The target was the gliding motility lipoprotein GldH from Cytophagales, or possibly one domain of it. The binder was a 66-residue helical minibinder, and its site lay on a group of the target's loops.

Target sequence: MFFTTYARKITQFGLLLAITSLLSCDSNAVFKDHEDIDDGMWYVKNEPSFTFEITDISQPYNVYYLVRNSIGYPYYNLFVKRFLLNDKNKVVNEALNELILMDERTGKPMGDGLGDLFDHKIVALKNYRFPKAGKYSFKVRQYMRQDPLPGIMSMGVSVEPTVVKQ

Starting design: SKKAVEDIFYALKAIQFKVTNAYFDTKEEYGEDGEDVIKVLSKLREMMPIILKLLQILLKIMRKLQ

A model of the two together, with the target as the first chain:
Amino acid sequence: MFFTTYARKITQFGLLLAITSLLSCDSNAVFKDHEDIDDGMWYVKNEPSFTFEITDISQPYNVYYLVRNSIGYPYYNLFVKRFLLNDKNKVVNEALNELILMDERTGKPMGDGLGDLFDHKIVALKNYRFPKAGKYSFKVRQYMRQDPLPGIMSMGVSVEPTVVKQ
Amino acid sequence: SKKAVEDIFYALKAIQFKVTNAYFDTKEEYGEDGEDVIKVLSKLREMMPIILKLLQILLKIMRKLQ
């Protein structure tokens, strides 16, 4: 009786975790992560960095910024400078990108939201071919005209094969 | 109505973007020659978050009534 009750609770918890994991596993990303920005105050010197491994260089990848902003973010856009570094810490790709988070004309958010927080998935690199297999680091610096920048709650990256193979 | 308060909130967000652009553009273009304009725009930039927060509080109150 006692062990049977615990087994049912463990089985129900395991099923819930499995269902949650299956929903997460629908992503085709080889890497997906984010870094919270402490108190939503993003200093220029704080450069969120993500290390991932590329094993298949026979195909291109899409790399996306994952941005969460508060409704209080006082800009419609976010300028970032990104750096892609190889395993020798050499920059192999860099760019300045403008991320559009709100409609400049209407003030309305463009991301998916739960009231006061809005999530954005915005392309950084499209159809990018990594020059060799190995570890890479993706770094992001805020490039707005305010330091610290208020209202960006997290910055992340998703690395996804361009062609999803069955 | 709640819709009208929401419309005001987003319109103020759009105005906030314009005030912020004017602030930084004035600083970059005129520097110290634009000091008087910068002071007024700085005051507006300080006031906008307060007004927006009050509108958010009002929206939360109105949601409880409905």

The site included the target's stretch from Ile71 to Tyr76, a second stretch from Met102 to Pro109, and Asp116, Arg145 and Gln146. The binder's first helix made most of the starting contacts, while its second helix contributed Arg45 and Gln56. All structures and outcomes here were computed, with no experimental affinity data behind them. Each mutant was built on the best design up to that point, called the baseline, and compared with it. Mutations always refer to the binder.

## Mutant 1: K60R

K60R was predicted to be binding-neutral. Lys60, on the binder's second helix, only grazed the target's Asp116, and arginine found no lasting partner there. The swap kept a positive charge at the edge of the interface, where little seemed to be at stake. The starting design remained the baseline.

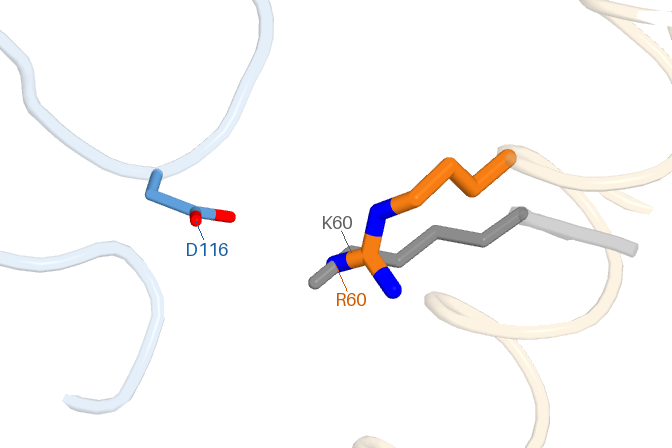
K60R near the target's Asp116, with the old side chain in gray, the new one in orange and target residues in blue. Dashes in these pictures mark polar contacts in a single prediction; only those that persist from model to model count as bonds in the text.

## Mutant 2: E28D

The E28D mutant was compared with the baseline, and its predicted binding was judged better. Position 28, on the first helix, formed a salt bridge with the target's Arg145 both before and after. Aspartate holds the same charge on a shorter, less flexible side chain, which may have suited that pairing.

Other contacts shifted too, so the cause was uncertain. The binder's Asn21 gained a hydrogen bond to the target's Glu104, and its Arg45 switched hydrogen-bond partners from Gln146 to Tyr75. The binder's Asp25 lost its bridge to Arg145, and its Phe17 lost touch with Gly107. E28D was carried forward.

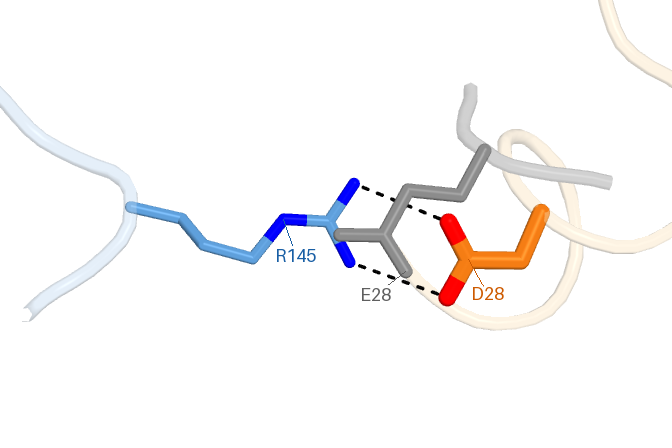
E28D beside the target's Arg145.

## Mutant 3: K13M

The K13M mutant's affinity was estimated to be far lower than the baseline's. Lys13, on the first helix, hydrogen-bonded to the backbone of the target's Ile71 and Tyr73 while lying against Met102 and Gly107. Methionine preserved the packing but had no amino group to donate those bonds. Some contacts moved elsewhere, including the loss of the one between the binder's Phe9 and Ile71. The result suggested that lysine's charged tip, held by backbone carbonyls, was an anchor that nonpolar bulk could not replace.

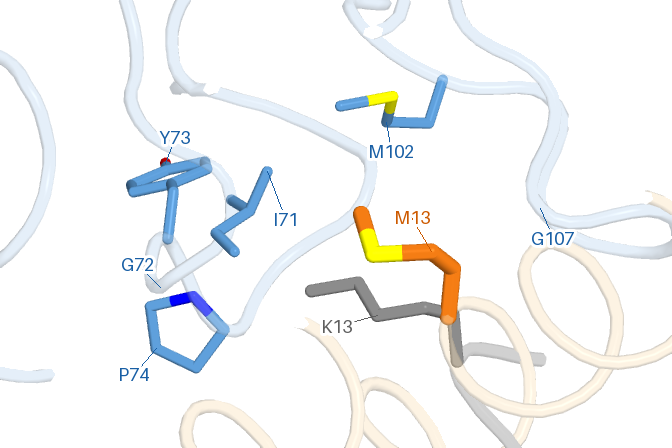
K13M among the target's Ile71, Tyr73, Met102 and Gly107.

## Mutant 4: Y10T+D28R

Y10T+D28R was a large predicted loss for binding. The mutant could not be placed reliably on the target, so only the old contacts offered clues. The binder's Tyr10, on the first helix, had covered the target's Gly107, Lys108 and Pro109, a surface that threonine was probably too small to span. D28R put a positive charge where the binder had paired with the target's Arg145. Either change could have been responsible.

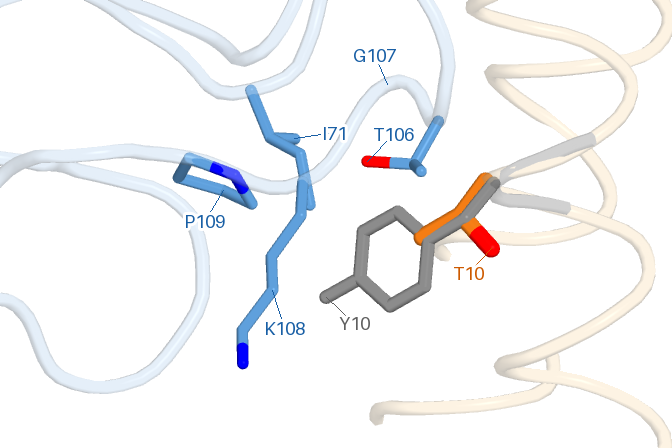
Y10T by the target's Gly107, Lys108 and Pro109.

## Mutant 5: A14E+F24D

Against the baseline, A14E+F24D was judged much worse in predicted binding. Both positions lay on the first helix. Ala14 had lightly touched the target's loop from Glu104 to Gly107, whereas glutamate only brushed Arg105. Phe24 had rested against the target's Arg145, and aspartate kept that contact while adding hydrogen bonds to Tyr75 and, through backbone, to Arg145.

Near position 14, the binder's Lys13 lost contact with Gly107, and its Phe17 and Asn21 lost Glu104. A larger, acidic side chain may have displaced this target loop, though the paired mutations left that unproven.

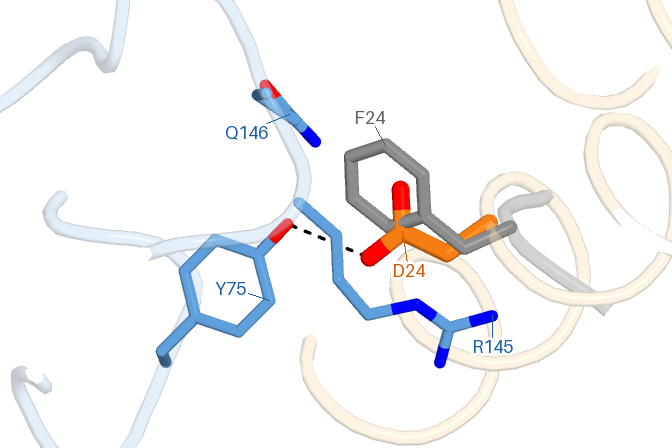
F24D near the target's Tyr75, Arg145 and Gln146, with the old binder laid onto the new pose.

## Mutant 6: A14G

The affinity of A14G was estimated to be lower than that of the baseline. Glycine still sat close to the target's Glu104, Arg105 and Gly107, but the light contact with Thr106 disappeared. Alanine's methyl group may have filled a small space against the loop. Glycine also tends to destabilize helices, which could have loosened this part of the binder.

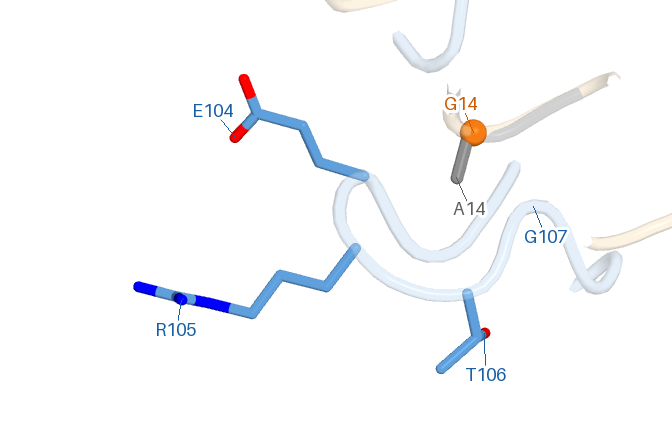
A14G facing the target's loop from Glu104 to Gly107.

## Mutant 7: Y10D+F24Y

Y10D+F24Y came out as a large loss in predicted binding, and no dependable complex was obtained. Aspartate replaced the binder's ring over the target's Gly107, Lys108 and Pro109 with a short, charged group. F24Y added only a hydroxyl to the ring beside the target's Arg145. Y10D was the more drastic change and so the likelier cause, but it was not tested alone.

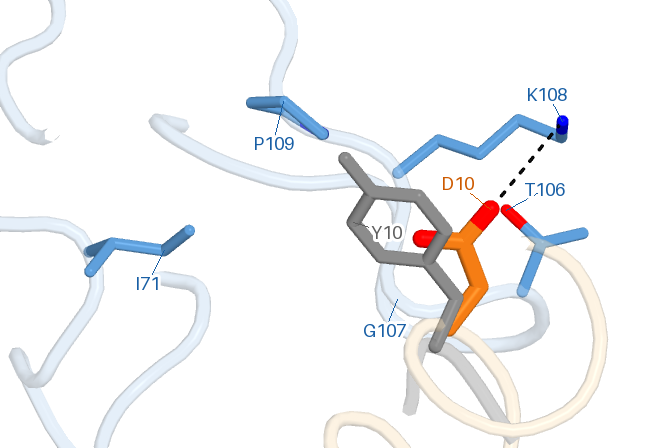
Y10D by the target's Gly107, Lys108 and Pro109.

## Mutant 8: K60Q

The K60Q mutant's predicted binding was judged about equivalent to the baseline's. In this baseline the binder's Lys60 formed a salt bridge with the target's Asp116, and glutamine made no persistent contact in its place. Together with K60R, this suggested that the pairing was dispensable, as salt bridges exposed to water often are. The mutation was not kept.

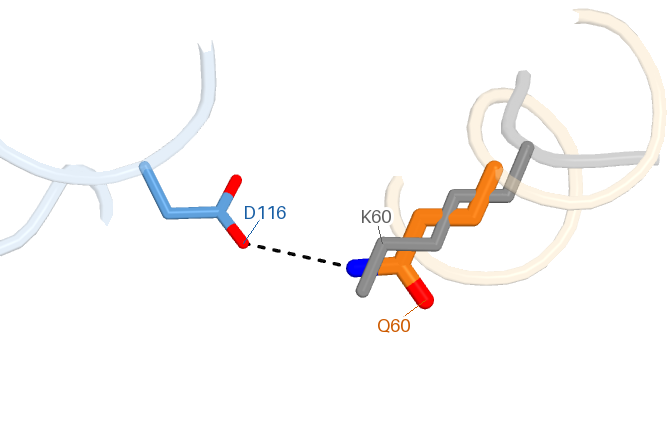
K60Q near the target's Asp116.

## Mutant 9: A14S+F17K

The estimated affinity of A14S+F17K fell far below the baseline's, and its position on the target was uncertain. Phe17, in the middle of the first helix, had nestled among the target's Pro74, Tyr75, Tyr76, Met102 and Glu104. Lysine would have brought a charge into this largely aromatic and nonpolar patch while removing the ring that filled it. Serine added a hydroxyl close to the target's Glu104 to Gly107 loop, and its share of the loss could not be separated.

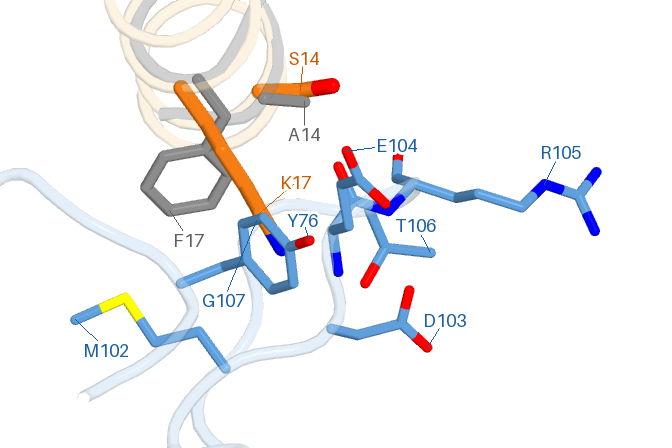
F17K and A14S near the target's Tyr76 and its stretch from Met102 to Gly107, with the mutant laid onto the earlier design's pose.

## Mutant 10: K13I+F17Y

K13I+F17Y was computed to be a large loss for binding. Isoleucine touched the target's Ile71 and Gly107, but gave up lysine's backbone hydrogen bonds and its contact with Met102. Tyrosine retained most of Phe17's contacts, losing only the target's Glu104. The missing lysine bonds echoed K13M and could have explained the result, so this mutant said little about whether position 17 tolerated a hydroxyl.

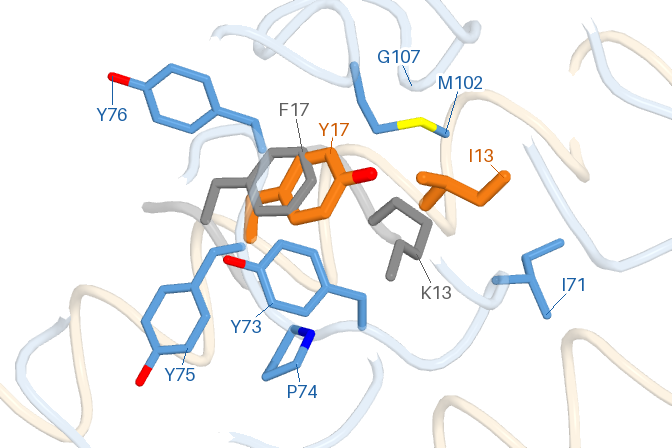
F17Y and K13I among the target's Ile71, Tyr73, Pro74, Tyr75, Tyr76, Met102 and Gly107.

## Mutant 11: A14R+T20V

When A14R+T20V was set against the baseline, its predicted binding was much worse. Arginine lay along the target's Arg105 and Thr106 and hydrogen-bonded to the Thr106 backbone. Valine, on the first helix, rested on the target's Tyr75 as Thr20 had, though without a hydroxyl.

Elsewhere, the binder's Tyr10 lost Pro109 and its Asn21 lost Glu104. The new contacts at position 14 did not explain the outcome. A long side chain may have crowded the loop, but T20V could also have contributed.

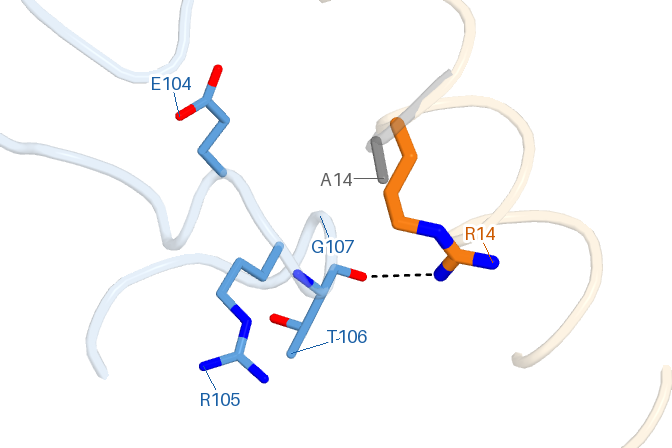
A14R against the target's Glu104, Arg105, Thr106 and Gly107.

## Mutant 12: F17I+R45K

F17I+R45K had an estimated affinity far lower than the baseline's, with no trustworthy binding mode. Isoleucine is nonpolar, but its branched shape probably could not reproduce the broad fit of Phe17 against the target's Pro74, Tyr75, Tyr76 and Met102. On the second helix, lysine kept the charge of Arg45 but lacked the guanidinium group of a residue that had hydrogen-bonded to the target's Tyr75. Neither effect was isolated.

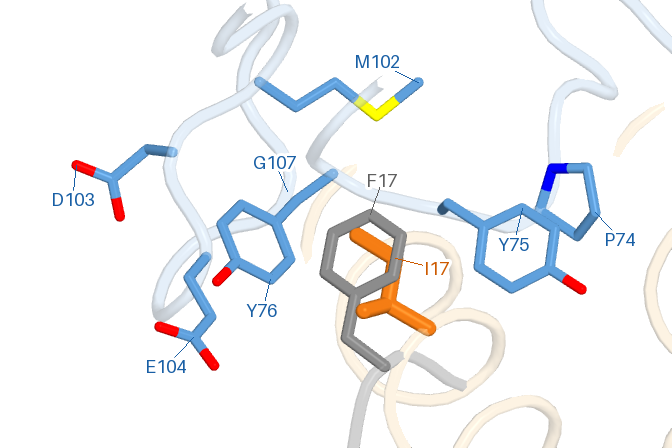
F17I among the target's Pro74, Tyr75, Tyr76, Met102 and Glu104.

## Mutant 13: K13T+D28T

K13T+D28T was a large loss for binding in the prediction. Threonine at position 13 reached only the target's Gly107, leaving the backbone of Ile71 and Tyr73 without its lysine partner. Threonine at position 28 merely skimmed the target's Arg145. The binder's Asp25 regained its salt bridge to that arginine, but this apparently could not make up for the interactions removed.

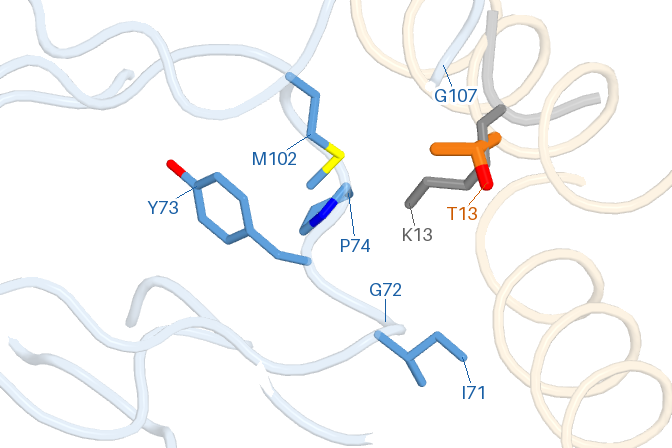
K13T near the target's Ile71, Tyr73, Met102 and Gly107.

## Mutant 14: Y10H+K13L

The Y10H+K13L mutant was judged much worse than the baseline in predicted binding, and it could not be docked with any certainty. Histidine offered a smaller, more polar ring than tyrosine for the target's Gly107, Lys108 and Pro109. Leucine, like methionine and isoleucine, had no side-chain donor for the backbone of the target's Ile71 and Tyr73. Losing lysine may have been enough, which left the effect of histidine open.

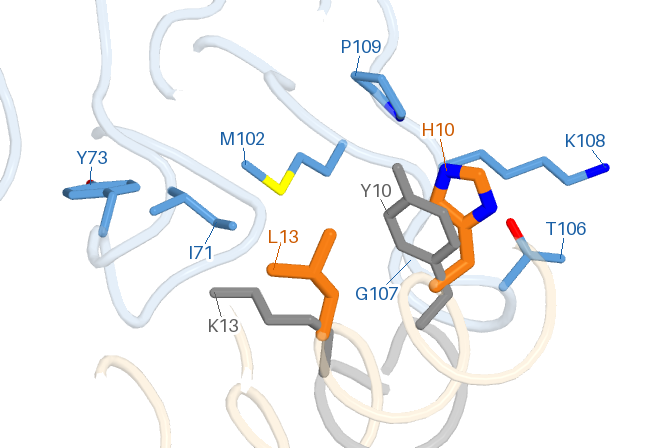
K13L and Y10H near the target's Ile71, Tyr73, Met102, Gly107, Lys108 and Pro109.

## Mutant 15: F24D+K43F

The affinity of F24D+K43F was estimated to be higher than that of the baseline. Asp24 stayed against the target's Arg145 and added a hydrogen bond to Tyr75, a plausible fit for an acid between a positive charge and a hydrogen-bond donor. Position 43, on the second helix, had no stable contact with the target as either lysine or phenylalanine.

The binder's Phe17 regained Gly107, its Thr20 bonded to the Pro74 backbone, and its Asp25 bridged to Arg145. The hydrogen bonds from Asn21 to the target's Glu104 and from Arg45 to Tyr75 were lost. The contacts pointed to F24D, although an indirect effect of K43F could not be excluded. The result also cast more suspicion on A14E in mutant 5. Both mutations joined E28D in the new baseline.

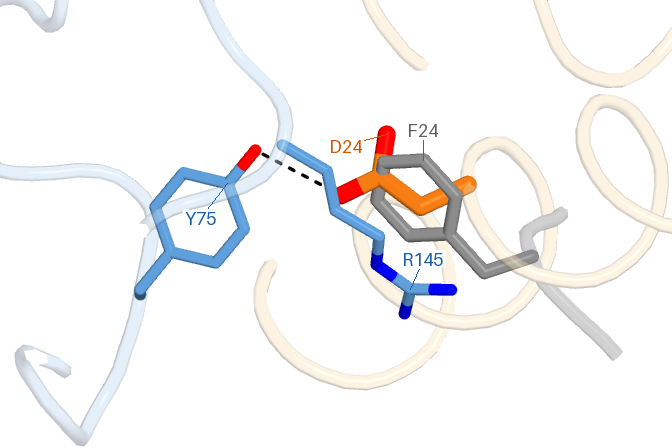
F24D beside the target's Tyr75 and Arg145.

## Mutant 16: K13R+R45I

K13R+R45I was predicted to be a large loss for binding, and no reliable placement emerged. Arginine preserved the charge at position 13, but its wide, flat tip may not have fitted where lysine met the backbone of the target's Ile71 and Tyr73. Isoleucine removed the hydrogen bond that the binder's Arg45 made to the target's Gln146 in this baseline. The loss could not be assigned to either mutation alone.

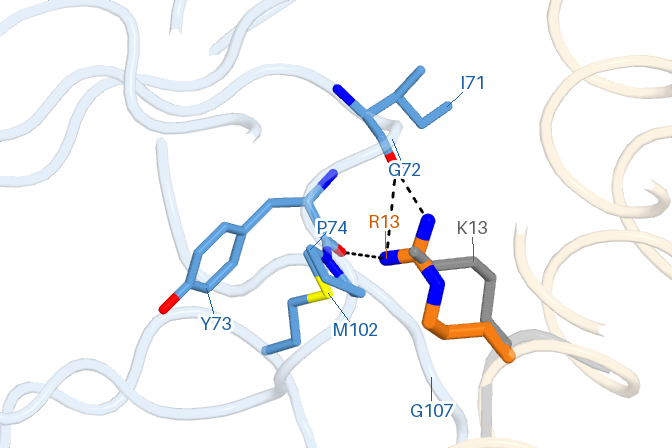
K13R among the target's Ile71, Tyr73, Met102 and Gly107.

## Mutant 17: T20M+R63D

Compared with the baseline, T20M+R63D was judged better in predicted binding. Thr20 had touched the target's Tyr75 and hydrogen-bonded to the Pro74 backbone. Methionine gave up that bond and lay against both rings, which a long, flexible nonpolar side chain is well suited to do. Position 63, near the end of the second helix, had no sustained target contact before or after. Better packing at position 20 was the more direct explanation, but the charge reversal at 63 may also have mattered. Both mutations were kept.

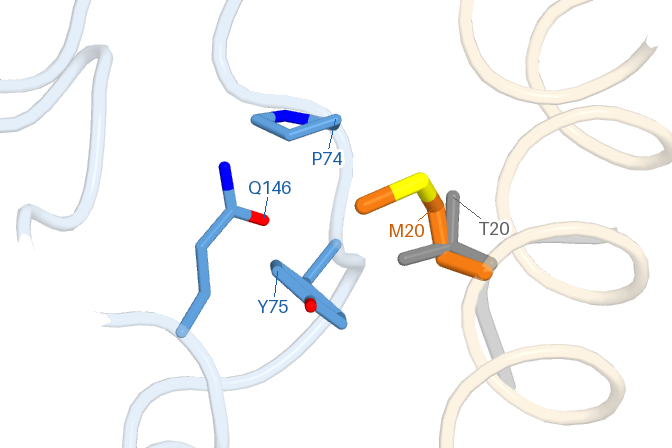
T20M by the target's Pro74, Tyr75 and Gln146.

## Final design

The best design overall was mutant 17, which carried T20M+F24D+E28D+K43F+R63D. It was predicted to bind far better than the starting design, and its interface was modelled with confidence.

Final sequence: SKKAVEDIFYALKAIQFKVMNAYDDTKDEYGEDGEDVIKVLSFLREMMPIILKLLQILLKIMDKLQ

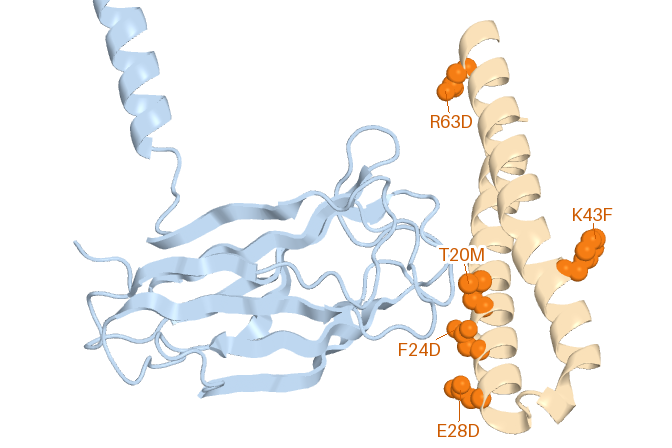
The whole final complex, with the target in pale blue, the binder in pale orange and side chains that differ from the start as orange spheres.

## What the predictions favored

The predictions favored an interface carried by the binder's first helix. The clearest requirement was lysine at position 13, donating hydrogen bonds to the backbone of the target's Ile71 and Tyr73. Every mutant that replaced it fared far worse, including the single mutant K13M. The binder's Tyr10 over Lys108 and Pro109, and its Phe17 among Pro74, Tyr75, Tyr76 and Met102, also appeared worth preserving, although both were only changed in pairs. Alanine suited position 14, close to the target's Glu104 to Gly107 loop.

Farther along the helix, the favored design had methionine at position 20 against the target's Pro74 and Tyr75, and aspartates at 24, 25 and 28 around Arg145. Of these, only Asp28 was tested alone. The binder's Phe9, Gln16 and Arg45 added contacts with Ile71, Pro74 and Gln146, respectively. Position 60 tolerated both substitutions tried, and any benefit from positions 43 and 63 was unexplained.

The predictions argued above all against replacing Lys13. They also disfavored glycine at position 14 and, less certainly, larger residues there, removal of the aromatic rings at 10 and 17, and loss of the acid at 28.